# Side chain by side chain: a minibinder for RcsC

The target is the sensor histidine kinase RcsC from Bacteroidota, possibly just one domain of it.

Target sequence: MVLTRKYELLKPVNWRHRTILIVDDVIPNFKILEKALLPTQAKIEHAKIGFEGIRKCLENQKIDVVLIEINLSELSELELVNQYRVFRPDLVIIGYSAFVTTVTRQKCLEAGMDDFFNKPIDSKELIVIIGMALKKRDKKL

Starting minibinder: MTKEEKKAIVEELMAEFRAMLEANPGKTVQEVIPIFFKLASKGRDDEYQQLIFKAMYRVALEQ

Every structure and outcome here is a computer's prediction about the interface, not a laboratory measurement.

## Step 1: A60->L

Problem: A60, on the binder's third helix, only grazes the target's V86. What happens with the longer side chain of A60->L?

Solution: The replacement is predicted to weaken binding, so the starting design remains the current lead. L60 rests against the target's V86 and F87, while the binder's Y57 gains a hydrogen bond to target N82 but loses contact with F87. The added bulk may nudge Y57 out of place.

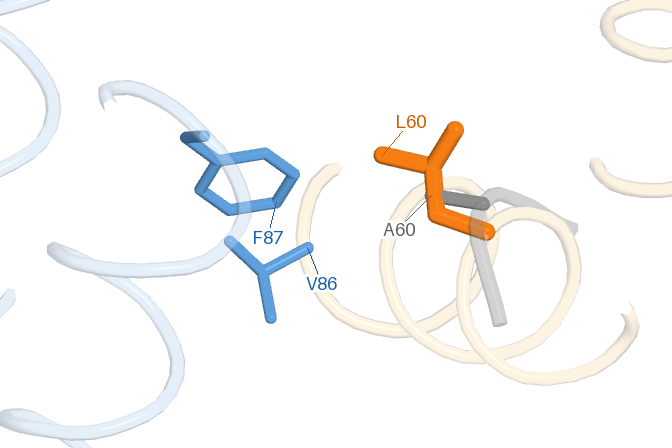
A60->L beside the target's V86 and F87, with the old side chain gray, the new one orange and target residues blue. Dashes in these pictures mark polar contacts in a single prediction; the text goes by what most predictions agree on, which may be fewer bonds.

## Step 2: M56->T

Problem: The binder's M56, also on helix 3, lies against the target's F87. How does M56->T compare?

Solution: Predicted binding weakens sharply. T56 hardly reaches F87. Threonine is short and partly polar, so it probably cannot cover the aromatic ring as methionine does.

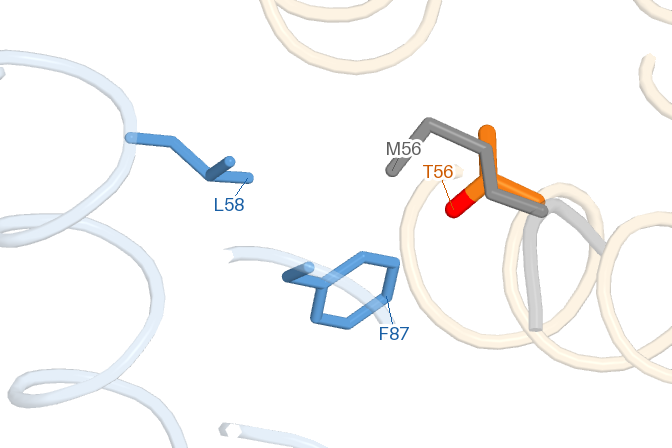
M56->T with the target's L58 and F87.

## Step 3: Q50->I

Problem: Q50, early in the binder's helix 3, leans on the target's F51. What does the nonpolar replacement Q50->I do?

Solution: Predicted binding is about the same, and Q50 stays. Isoleucine meets F51 too, which suggests that either side chain supplies enough surface for this contact.

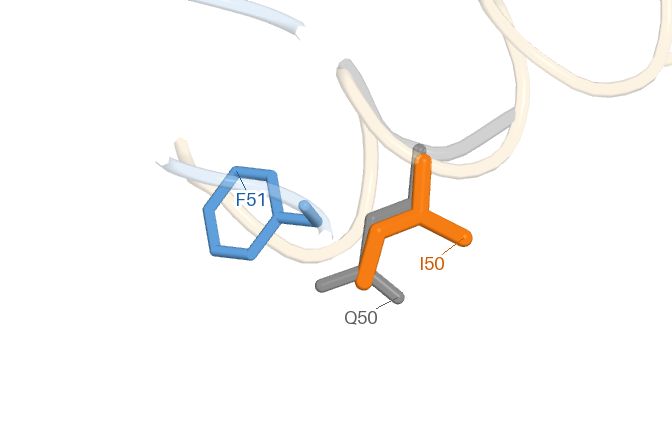
Q50->I next to the target's F51.

## Step 4: A60->V

Problem: Back at the binder's A60, which brushes target V86, how does the compact, branched valine of A60->V fare?

Solution: This replacement is predicted to weaken binding. V60 makes fuller contact with V86, so the contacts alone don't explain the loss. Since leucine also loses ground, the position may favor a small residue, and alanine suits a helix better than valine does.

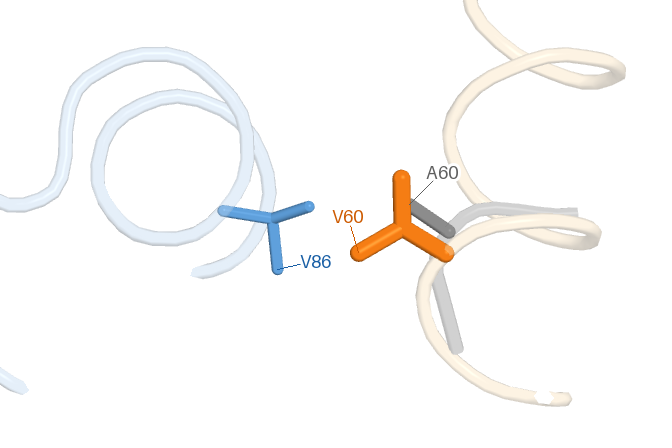
A60->V alongside the target's V86.

## Step 5: F53->D

Problem: The binder's F53, in the middle of helix 3, nestles among the target's F51, I54, R55, L58 and F87. What follows from F53->D?

Solution: Binding is predicted to weaken greatly, and the variant cannot be placed reliably on the target. Aspartate likely pays heavily for bringing a charge into mostly hydrophobic surroundings, even with R55 nearby.

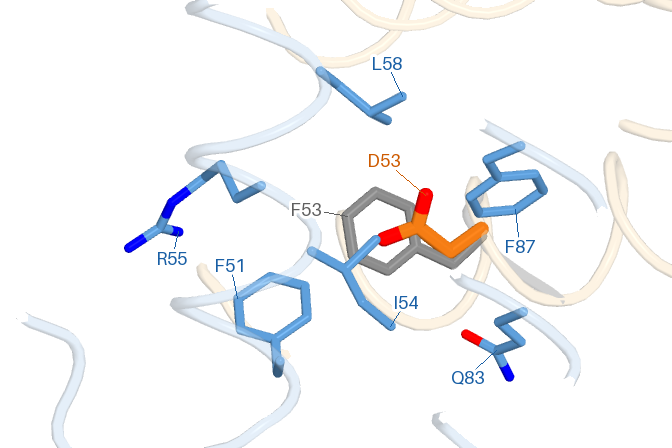
F53->D, laid onto the earlier design's pose, with the target's F51, I54, R55, L58, Q83 and F87.

## Step 6: L61->I

Problem: L61, near the end of the binder's helix 3, has only glancing contact with target V86. Does L61->I make a difference?

Solution: The prediction hardly moves, and leucine is kept. I61 skims V86 just as lightly, as might be expected for residues of equal size at the edge of an interface.

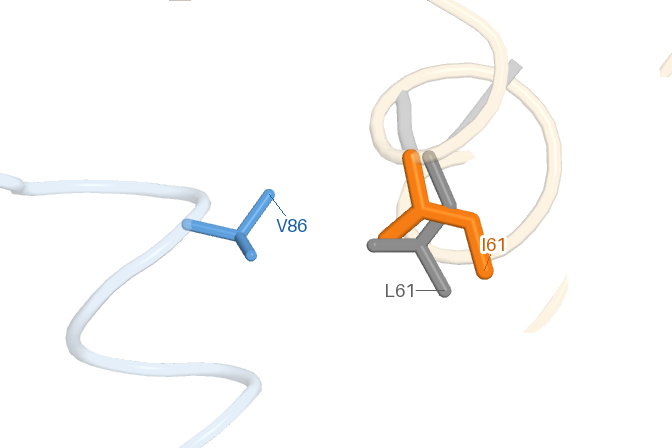
L61->I near the target's V86.

## Step 7: Y57->F

Problem: Y57, on the binder's helix 3, lies across the target's N82, Q83, V86 and F87. What is the effect of removing its hydroxyl with Y57->F?

Solution: Predicted binding holds steady, and the current lead keeps tyrosine. F57 touches the same residues, so the ring appears to do most of the work.

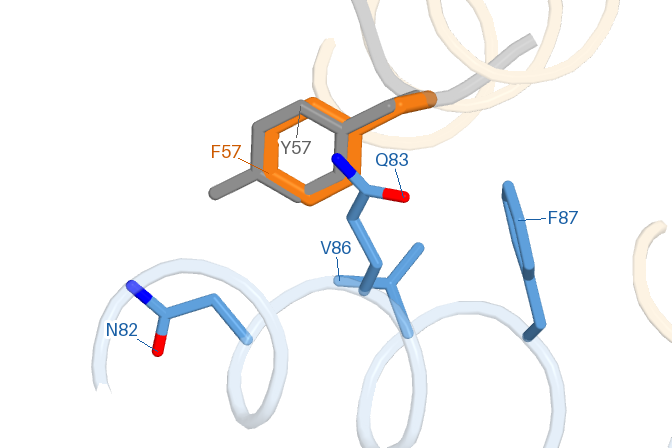
Y57->F against the target's N82, Q83, V86 and F87.

## Step 8: F53->Y

Problem: The binder's F53 sits among target residues F51, I54, R55, L58 and F87. What comes of adding a hydroxyl through F53->Y?

Solution: The replacement is predicted to weaken binding severely. Y53 forms hydrogen bonds to the backbone of F51 and R55 and still contacts F51, I54, L58 and F87. However, the binder's Q49 loses its hydrogen bond to R55, and its I33 loses touch with L58. The pocket probably has too little room for a polar tip, and the new bonds don't repay the cost of burying it.

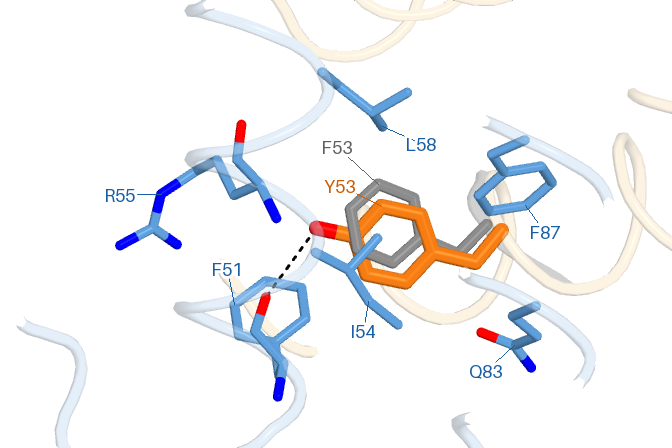
F53->Y among the target's F51, I54, R55, L58, Q83 and F87.

## Step 9: I33->V

Problem: I33, on the binder's helix 2, presses against the target's L58 and F87. How does I33->V, one carbon smaller, perform?

Solution: Weaker binding is predicted. V33 still reaches both residues, but it presumably fills the space between them less snugly.

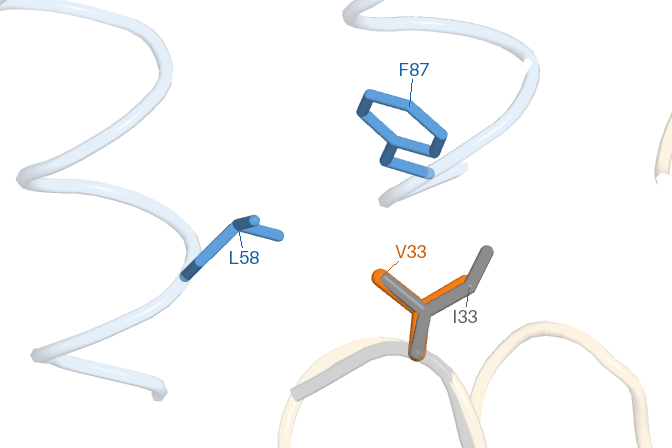
I33->V with the target's L58 and F87.

## Step 10: F53->W

Problem: How does the target pocket of F51, I54, R55, L58 and F87, occupied by the binder's F53, respond to F53->W?

Solution: Predicted binding falls steeply, and no dependable arrangement of the complex emerges. Tryptophan's double ring is probably too large, consistent with the tight space suggested by tyrosine.

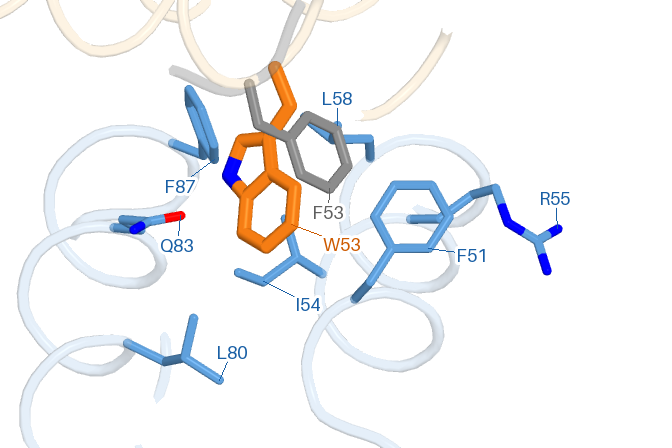
F53->W with the target's F51, I54, R55, L58, L80, Q83 and F87.

## Step 11: I33->Q

Problem: The binder's I33 bridges target residues L58 and F87. What happens when I33->Q puts an amide there?

Solution: The change is predicted to weaken binding by a wide margin. Q33 keeps the contact with F87 but not L58. A polar group likely suits these greasy neighbors poorly, so both size and hydrophobicity seem to matter here.

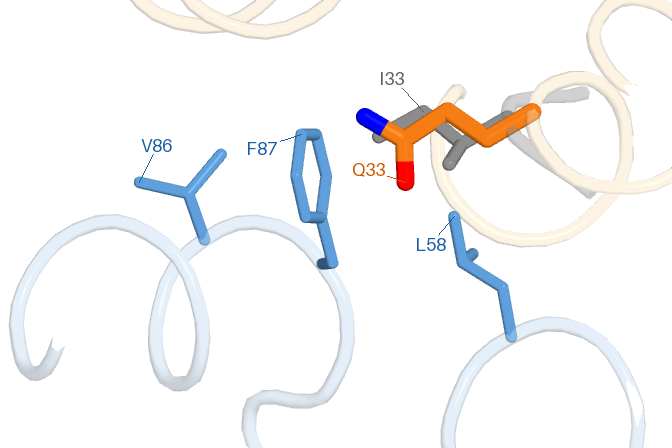
I33->Q near the target's L58, V86 and F87.

## Step 12: L61->F

Problem: The binder's L61 just skims target V86. What does the aromatic ring of L61->F bring?

Solution: It is predicted to weaken binding. F61 finds no lasting contact with the target, and the binder's I33 parts from target L58. The cause is unclear, though a ring may disturb the binder's own packing where isoleucine does not.

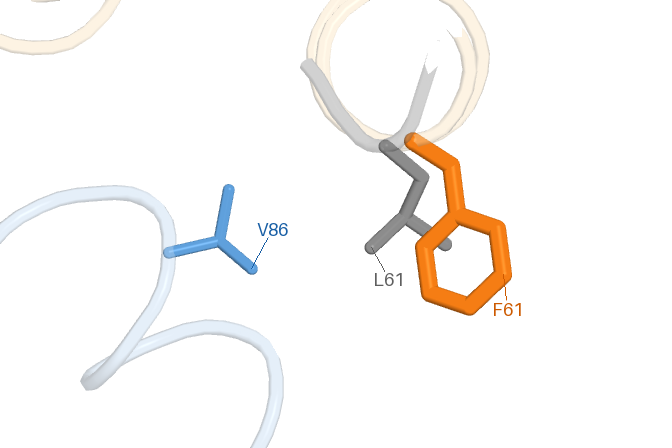
L61->F beside the target's V86.

## Step 13: F53->M

Problem: The binder's F53 still contacts the target's F51, I54, R55, L58 and F87. How does the unbranched chain of F53->M compare?

Solution: This replacement is predicted to strengthen binding, and the variant becomes the current lead. M53 keeps all of phenylalanine's partners, although the binder's I33 no longer meets L58. Methionine is nonpolar, slim and flexible, so it may adapt to a confined pocket more easily than a rigid ring can.

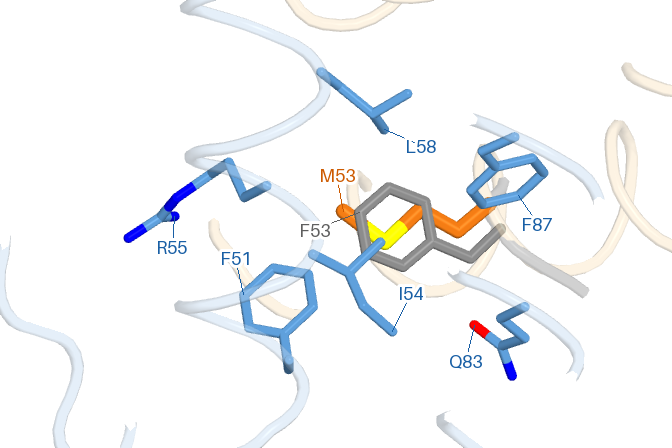
F53->M amid the target's F51, I54, R55, L58, Q83 and F87.

## Step 14: F37->W

Problem: F37, on the binder's helix 2, rests on the target's R55 and L58. With M53 in place, what does F37->W do?

Solution: Stronger binding is predicted, so W37 joins M53 in the current lead. Tryptophan keeps both contacts and adds a hydrogen bond to target E59. The binder's M56 now also reaches L58, while its P34 loses a contact with target Q61. The likely advantage is a broad ring that covers R55 and L58 while offering its NH to a carboxylate.

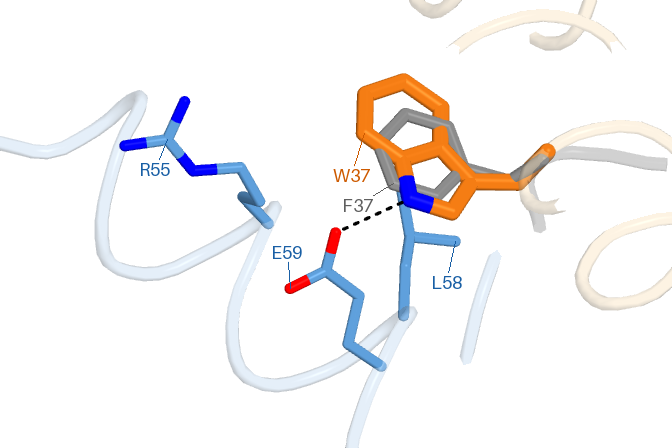
F37->W with the target's R55, L58 and E59.

## Step 15: Y57->H

Problem: The binder's Y57 covers target residues N82, Q83, V86 and F87. How does the smaller, more polar ring of Y57->H fare?

Solution: Predicted binding is essentially unchanged, and Y57 stays. H57 forms a hydrogen bond with N82 and lies against Q83, V86 and F87. That bond may offset the smaller surface, and this partly polar patch seems to accept several kinds of ring.

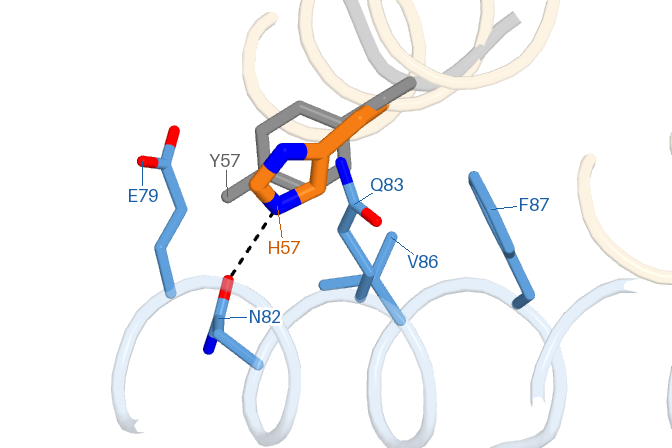
Y57->H with the target's E79, N82, Q83, V86 and F87.

## Step 16: M53->G

Problem: The binder's M53 reaches the target's F51, I54, R55, L58 and F87. What happens when M53->G removes the side chain?

Solution: The replacement is predicted to weaken binding, so methionine remains. G53 makes only faint contact with F51, Q83 and F87. The binder's W37 now touches F51, while its D46 and Q49 stop doing so. An unfilled pocket and glycine's poor fit for helices probably both contribute.

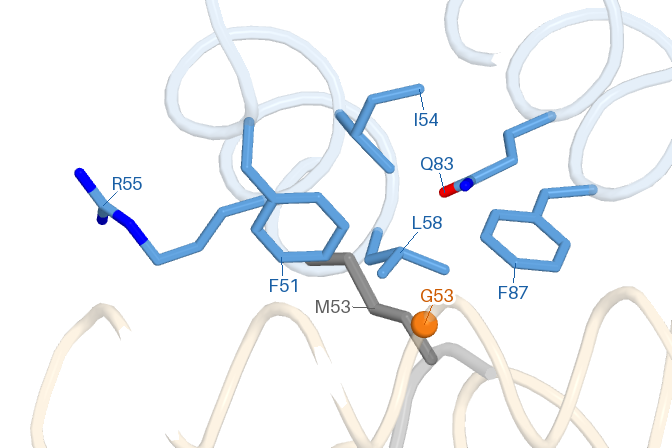
M53->G with the target's F51, I54, R55, L58, Q83 and F87.

## Step 17: M20->L

Problem: M20, on the binder's helix 1, has no consistent contact with the target. Does M20->L matter?

Solution: The predicted outcome is about the same, and M20 is retained. L20 also stays clear of the target, so this exchange of similar nonpolar residues probably leaves the interface undisturbed.

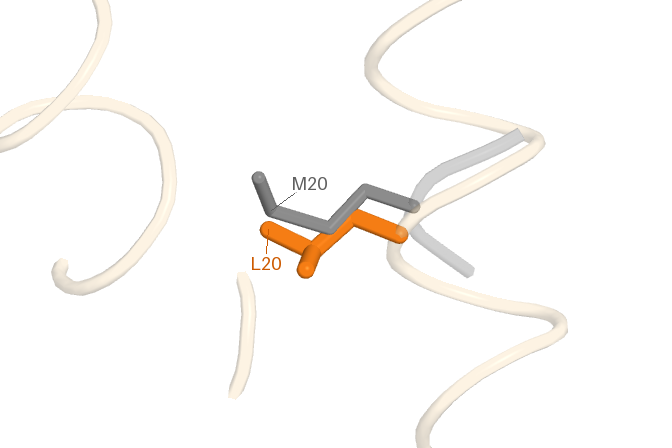
M20->L, with no target residue close enough to be drawn.

## The final design

The best design overall comes from step 14 and carries F53->M and F37->W. It is predicted to bind far more strongly than the starting design, and its interface is modelled with confidence.

Final minibinder: MTKEEKKAIVEELMAEFRAMLEANPGKTVQEVIPIFWKLASKGRDDEYQQLIMKAMYRVALEQ

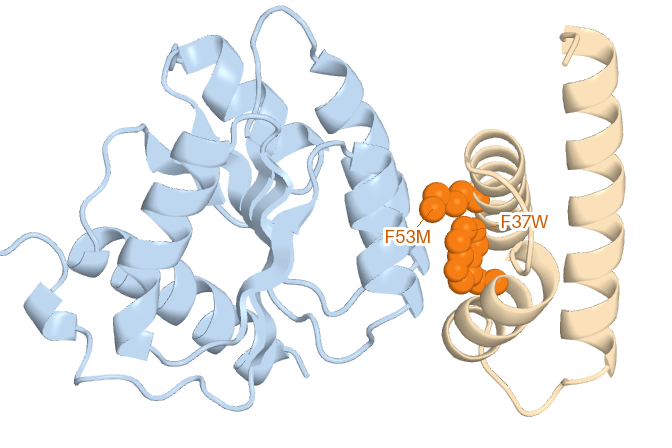
The whole final complex, with the target pale blue, the binder pale orange and the side chains that differ from the start as orange spheres.

## What this target wants from a binder

The predictions favor close nonpolar packing on the target's F51, I54, L58 and F87, supplied by binder helices 2 and 3. At the center, binder position 53 does best with flexible methionine. Phenylalanine is workable, glycine costs ground, and aspartate, tyrosine and tryptophan cost a great deal. Around target F87, the models prefer isoleucine at binder position 33 and methionine at 56 to the shorter or more polar alternatives tried.

Polar contacts surround this core. Binder position 37 favors tryptophan, which covers the target's R55 and L58 and bonds to E59. The binder's D46 forms a salt bridge with R55, its Q49 a hydrogen bond with R55, and its Q30 a hydrogen bond with the backbone of V86, though none of these is tested by replacement. Binder position 57 accepts tyrosine, phenylalanine or histidine, and position 50 takes glutamine or isoleucine.

The predictions argue against enlarging the binder's A60, placing a bulky ring at 61, or adding polar groups or excess bulk to the central pocket, even when doing so creates new contacts.